# Editing a minibinder against ribosomal protein uS19

The target was small ribosomal subunit protein uS19: MARSVWKGPFVELSLLRKAEDAQEASSNKPIKTWSRRSTILPQFVGLTFNVYNGHKFIPVSVSEEMVGHKLGEFAPTRTFPGHAADKKGKR

The starting design was an 89-residue minibinder: DDSSSKYKSLLKFKGEFPGGKLYVMILKKGKKYNVKIWLLIIKGDYAGVEMKDLNLNEKEVKKFLKKFKKALKKYAPYFKKYEYKEYKQ

A model of the two together, with the target as the first chain:
Amino acid sequence: MARSVWKGPFVELSLLRKAEDAQEASSNKPIKTWSRRSTILPQFVGLTFNVYNGHKFIPVSVSEEMVGHKLGEFAPTRTFPGHAADKKGKR
Amino acid sequence: DDSSSKYKSLLKFKGEFPGGKLYVMILKKGKKYNVKIWLLIIKGDYAGVEMKDLNLNEKEVKKFLKKFKKALKKYAPYFKKYEYKEYKQ
């Protein structure tokens, strides 16, 4: 219990460290992450993350307009009701 | 693909202090200025994020810059390190 009491926006430190390391190394390598709930920070702009969507990793290139959103907003899940299939649309 | 002007950076600040980090960005799109103020507070294996996003006109952003620069001079010794980069319009 307890440590997850914070209810506002947050970023996992493991993700933050990976992003900081990539920036310091001037690396263009995508950062693999499952941290869909982490907030996109201003320092993430210019980085690419491979964000897990429950099925595969979706490349997410961070731009200035994305700051403040969660990473997962840009890697849609397969269970989302707005399913893109044209067969039997989901409501 | 967005037909609106892209934001251009006018200021980027990042500072690290005991227990957290501070980010400040000023972006310009046309005649509008967007100021982002982000405070990270270390809470074990994550950081809580406090954020403020302001949409300002030119007069307001100049006032903000003046206040920010004054505050930075006062508090600069308390950062373990910081980076300050100002861009020309």

All structures and outcomes here were computed with a structural model, so they are plausible predictions that remain untested.

## Candidate 1: p.Met25Tyr/p.Tyr46Asp/p.Ala47Phe

In the starting design, the first parent, Met25 rested on target Pro42, Tyr46 lay against target Phe10, and Ala47 shared a backbone hydrogen bond with target Val11. Replacing them with tyrosine, aspartate and phenylalanine reduced predicted binding. The model found no reliable placement for this binder, leaving the responsible edit unclear.

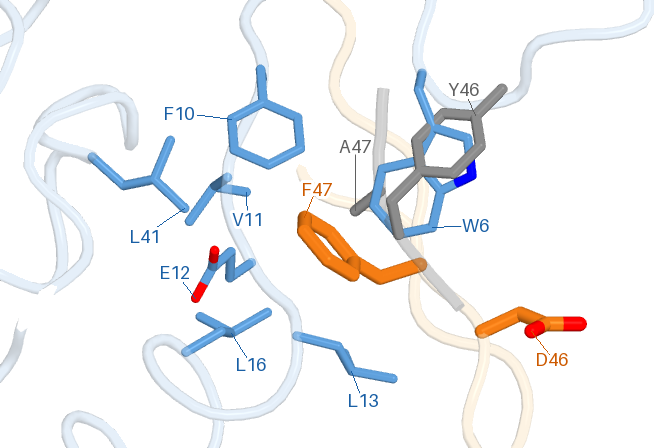
Binder edits p.Tyr46Asp/p.Ala47Phe near target Phe10 and Val11, with old side chains in gray, new ones in orange and target residues in blue. The close-ups each come from a single predicted structure, whose polar contacts are dashed; the text follows the consensus of the predictions, so the two can differ.

## Candidate 2: p.Val49Phe

Val49, on the binder's fourth strand, made a backbone hydrogen bond to target Pro9 and nestled among target Pro9, Phe10 and Leu41. With phenylalanine there, the design came out far behind in the prediction and had no convincing bound arrangement. The ring was probably too large for a spot where the backbones ran so close.

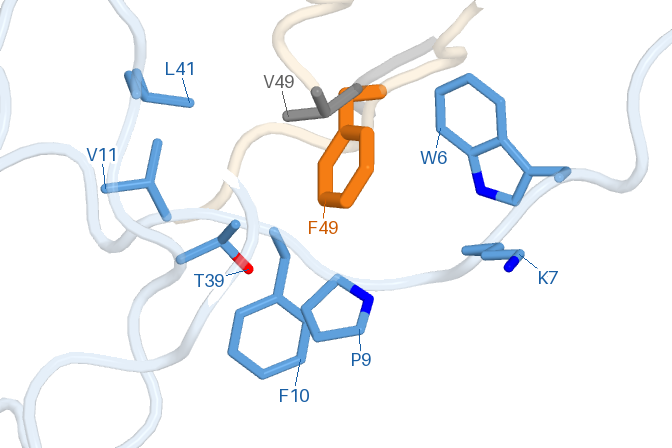
Binder edit p.Val49Phe among target Pro9, Phe10 and Leu41.

## Candidate 3: p.Lys21Phe/p.Ala47Met

Lys21, on the binder's second strand, touched target Leu16 and formed a salt bridge with target Glu20. It became phenylalanine, while Ala47, paired with target Val11, became methionine. The result was less likely to bind, by the model, and its position was uncertain. Losing the charge pair or crowding the paired strands could have been responsible.

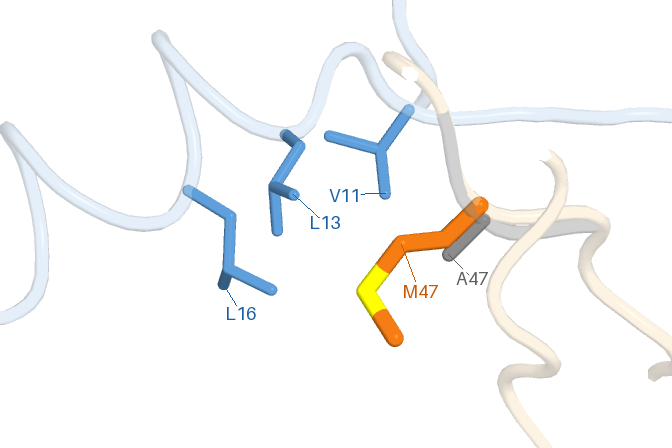
Binder edit p.Ala47Met beside target Val11, Leu13 and Leu16.

## Candidate 4: p.Tyr23His/p.Leu27Lys/p.Val49Tyr

In the parent, Tyr23 hydrogen-bonded to target Gln43, Leu27 grazed target Glu64, and Val49 sat against target Pro9, Phe10 and Leu41. Histidine, lysine and tyrosine in their places sharply reduced predicted binding. No dependable complex emerged. A ring at binder position 49 may again have been too bulky, though the other edits could have contributed.

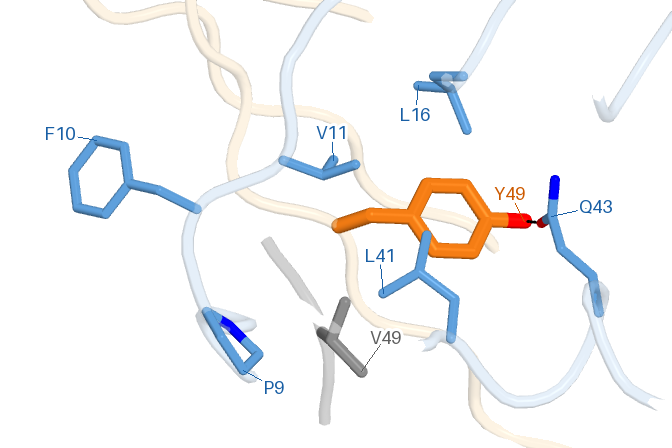
Binder edit p.Val49Tyr with target Pro9, Phe10 and Leu41.

## Candidate 5: p.Ile42Thr/p.Ala47Phe/p.Gly48Arg

Binder Ile42, on the third strand, leaned on target Leu13. On the fourth, Ala47 paired with target Val11, and Gly48 skimmed target Trp6, Pro9 and Phe10. The version with threonine, phenylalanine and arginine was expected to be a weaker binder. It could not be placed reliably, perhaps because it gave up hydrophobic contact while adding bulk along the pairing strand.

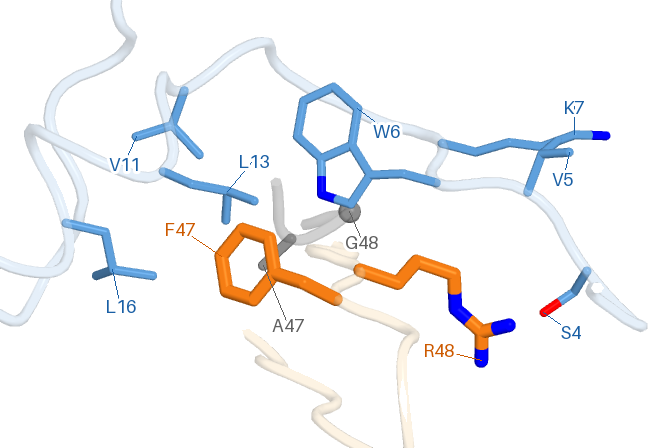
Binder edits p.Ala47Phe/p.Gly48Arg near target Trp6, Val11 and Leu13.

## Candidate 6: p.Leu40His/p.Ile42Asn

Binder Leu40 and Ile42, which met target Leu41 and Leu13 respectively, became histidine and asparagine. Predicted binding was greatly reduced, and the model settled on no clear complex. Polar side chains were probably poor partners for these leucines, whose side chains offer no hydrogen bonds to replace those made with water.

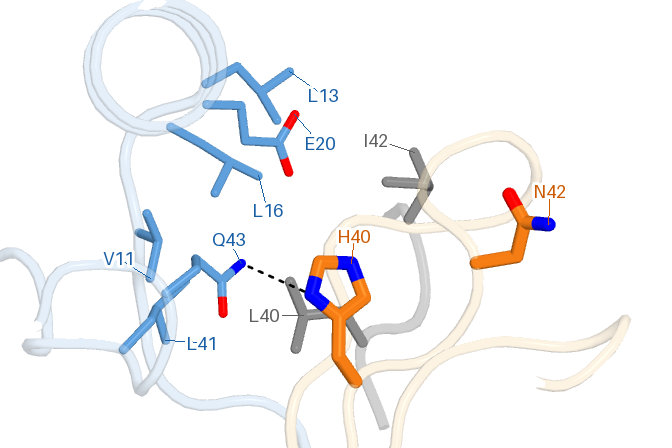
Binder edits p.Leu40His/p.Ile42Asn near target Leu13, Leu16 and Leu41.

## Candidate 7: p.Lys14Ile

Lys14, on the binder's first strand, only brushed target Gln23. With isoleucine there, the design came out far ahead in the prediction and became the parent.

Ile14 settled against target Gln43. Binder Tyr23 also gained contact with target Leu41, while binder Trp38 lost touch with target Thr39 and Leu41. Isoleucine suits strands and may have helped the sheet sit better on the target.

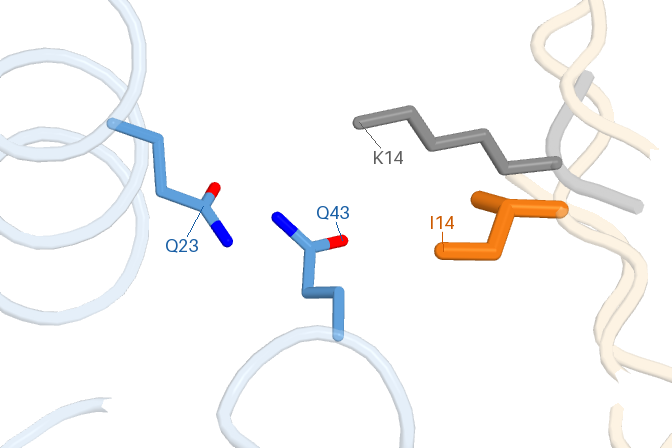
Binder edit p.Lys14Ile with target Gln23 and Gln43.

## Candidate 8: p.Ile14Phe/p.Tyr23Leu/p.Leu40Arg

The parent's Ile14 touched target Gln43, its Tyr23 spanned target Leu41, Pro42 and Gln43, and its Leu40 met target Leu16 and Leu41. Switching to phenylalanine, leucine and arginine made binding much less likely, by the model. No trustworthy contacts could be read, but removing the tyrosine's hydrogen bond and putting a charge against leucines were both plausible costs.

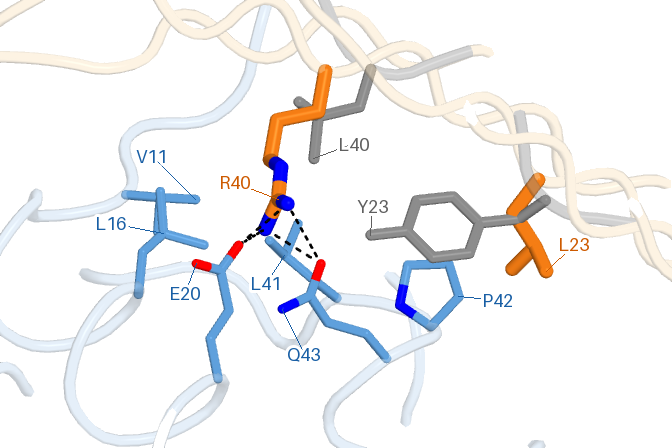
Binder edits p.Tyr23Leu/p.Leu40Arg near target Leu16, Leu41 and Gln43.

## Candidate 9: p.Met51Val

Met51, on the binder's fourth strand, lay against target Pro9. Shortening it to valine reduced predicted binding. Val51 scarcely reached that proline, although binder Trp38 regained contact with target Leu41. Methionine's long, flexible side chain probably fitted this surface better.

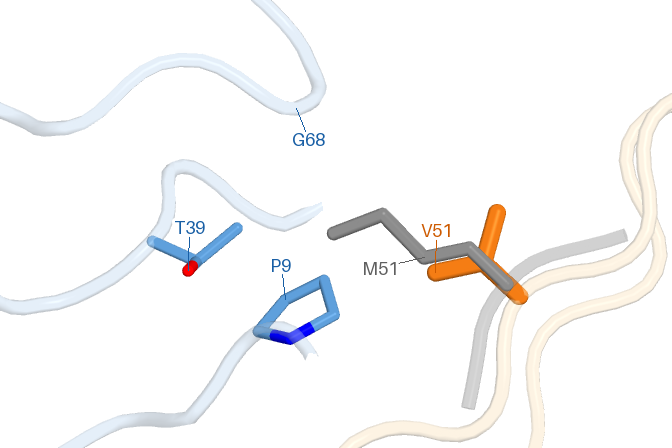
Binder edit p.Met51Val beside target Pro9, Thr39 and Gly68.

## Candidate 10: p.Ala47Val/p.Met51Val

Valine replaced both binder Ala47, the backbone partner of target Val11, and binder Met51, which touched target Pro9. This candidate fell far behind the parent in the prediction and lacked a well-defined placement. The drop was larger than with p.Met51Val alone, suggesting that a branched side chain at position 47 crowded the strand pairing.

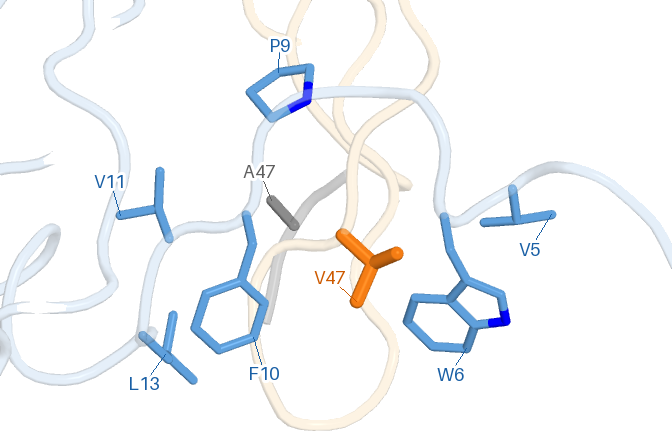
Binder edit p.Ala47Val near target Phe10, Val11 and Leu13.

## Candidate 11: p.Lys12Leu/p.Ile14Lys/p.Met51Gln

Binder Lys12, on the first strand, hydrogen-bonded to the backbone of target Pro42, while binder Ile14 and Met51 touched target Gln43 and Pro9. With leucine, lysine and glutamine substituted, a much weaker binder was expected.

Leu12 found no lasting partner, and Lys14 and Gln51 only grazed target Gln23 and Gly68. Elsewhere, contacts formed with target Val11, Thr39 and Leu41, but others with target Pro42, Glu64 and Val67 disappeared. Loosening all three edited sites probably outweighed the gains.

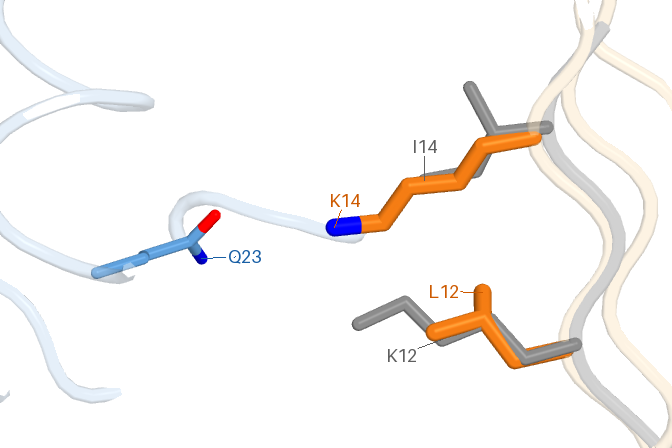
Binder edits p.Lys12Leu/p.Ile14Lys with target Gln23, the old binder overlaid on the new pose.

## Candidate 12: p.Met51Ile

Binder Met51, resting on target Pro9, became isoleucine. The design came out behind in the prediction. Ile51 kept the proline contact, and the binder added contacts with target Val11, Thr39 and Leu41 while its Leu27 parted from target Glu64. These shifts did not clearly explain the result, though branching near the backbone may have fitted poorly, as with valine.

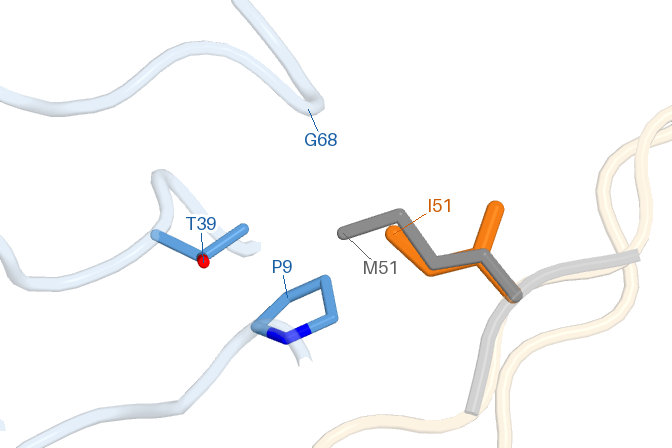
Binder edit p.Met51Ile beside target Pro9, Thr39 and Gly68.

## Candidate 13: p.Ile14Lys/p.Trp38Phe/p.Tyr46Asn

In the parent, Ile14 touched target Gln43, third-strand Trp38 covered target Pro42, Val67 and Gly68, and Tyr46 met target Trp6 and Phe10. Lysine, phenylalanine and asparagine together improved predicted binding, making this the new parent.

Lys14 now hydrogen-bonded to target Gln43, Phe38 kept the tryptophan's partners, and Asn46 touched target Phe10 and Glu12. Binder Ser9 gained a hydrogen bond to target Glu64, and binder Met25 and Val49 reached target Val67 and Thr39. The smaller ring may have allowed a closer fit, but no edit could be credited alone.

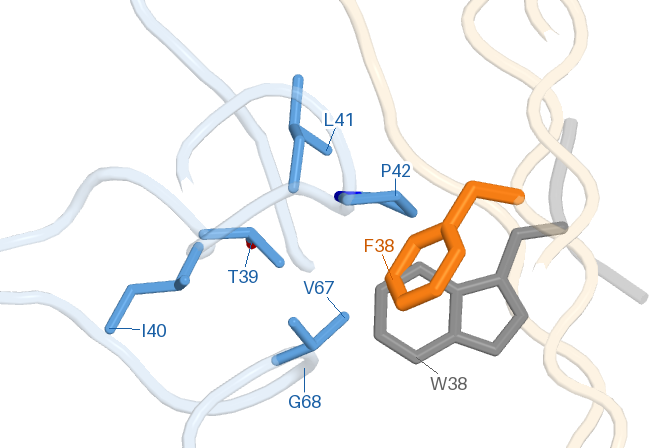
Binder edit p.Trp38Phe near target Pro42, Val67 and Gly68.

## Candidate 14: p.Phe38Leu/p.Asn46Tyr

Binder Phe38, over target Pro42, Val67 and Gly68, became leucine, and binder Asn46, beside target Phe10 and Glu12, returned to tyrosine. This design was more likely to bind, by the model, and took over as parent.

Leu38 held on to target Pro42 and Val67, and Tyr46 again met target Trp6 and Phe10, although binder Lys14 lost its hydrogen bond. A more compact residue at 38, restored aromatic packing at 46, or both could have helped.

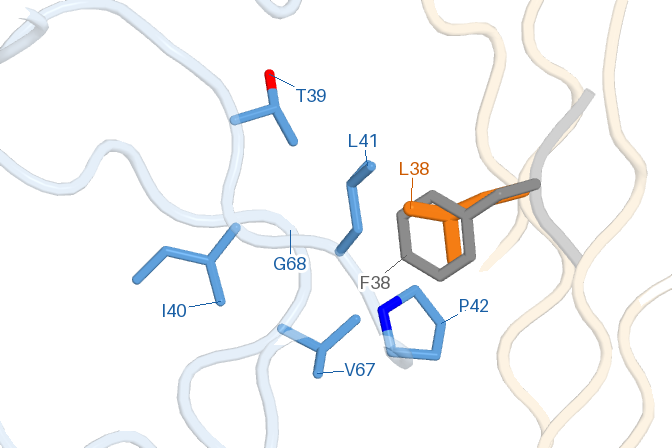
Binder edit p.Phe38Leu near target Pro42, Val67 and Gly68.

## Candidate 15: p.Tyr23Val

Binder Tyr23 stretched across target Leu41, Pro42 and Gln43, hydrogen-bonding to the glutamine. Valine in its place greatly reduced predicted binding and left no credible complex. It probably lacked the reach to cover this patch, and it had no hydroxyl to offer.

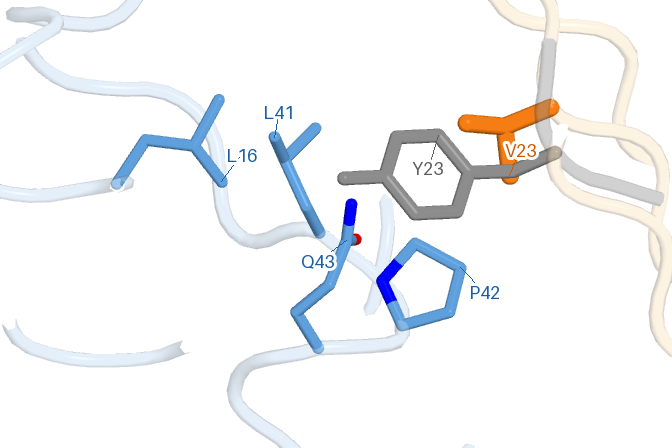
Binder edit p.Tyr23Val with target Leu41, Pro42 and Gln43.

## Candidate 16: p.Ala47Gln/p.Gly48Ser/p.Val49Ala

Binder Ala47 and Val49 paired with the backbone of target Val11 and Pro9, with Gly48 lightly touching the target between them. Val49 also contacted target Phe10 and Thr39. Rewritten as glutamine, serine and alanine, the stretch put the design far behind in the prediction, with no secure placement. Crowding at 47 and 48, or an underfilled space at 49, may have undermined the pairing.

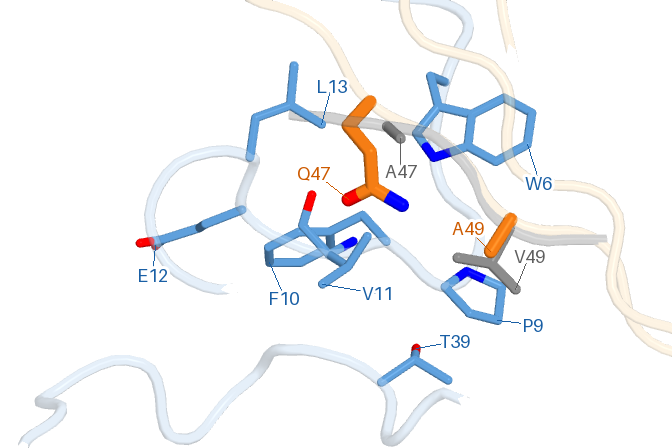
Binder edits p.Ala47Gln/p.Val49Ala near target Pro9, Phe10 and Val11, the variant overlaid on the parent's pose.

## What this target wants from a binder

The best design overall was candidate 14: DDSSSKYKSLLKFKGEFPGGKLYVMILKKGKKYNVKILLLIIKGDYAGVEMKDLNLNEKEVKKFLKKFKKALKKYAPYFKKYEYKEYKQ

It came out far ahead of the start in the prediction. Because positions 14 and 46 had reverted, it differed only by p.Trp38Leu, so that edit alone accounted for the net gain.

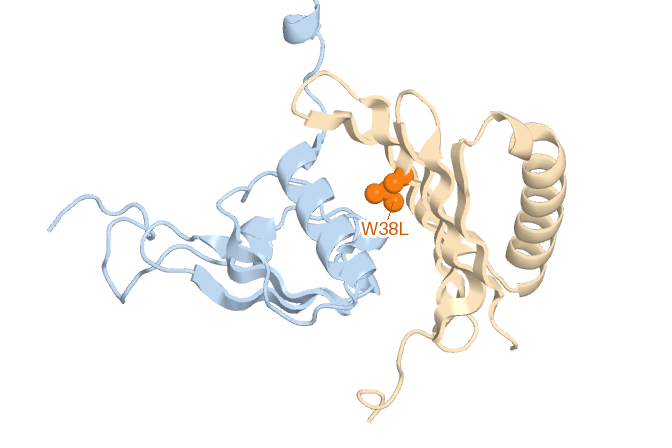
The whole final complex, with the target in pale blue, the binder in pale orange and the side chain that differs from the start as orange spheres.

The predictions favored a binder whose Asp45, Ala47 and Val49 paired backbone to backbone with target Leu13, Val11 and Pro9. They preferred alanine at 47, glycine at 48 and valine at 49. Every candidate that enlarged these fell behind, although most carried other edits too. At nearby position 51, flexible methionine did better than valine or isoleucine.

Across the binder's sheet, the model favored leucine over tryptophan at 38, against target Pro42 and Val67, and tyrosine at 23, reaching target Gln43. Combined edits also suggested keeping binder positions 40 and 42 hydrophobic for target Leu41 and Leu13, and keeping binder Lys21 opposite target Glu20. Isoleucine at 14 helped alongside Trp38, but the best design did without it. By these predictions, the things to avoid were bulk on the pairing strand, polar or charged groups against the target's leucines, and a short side chain at 23.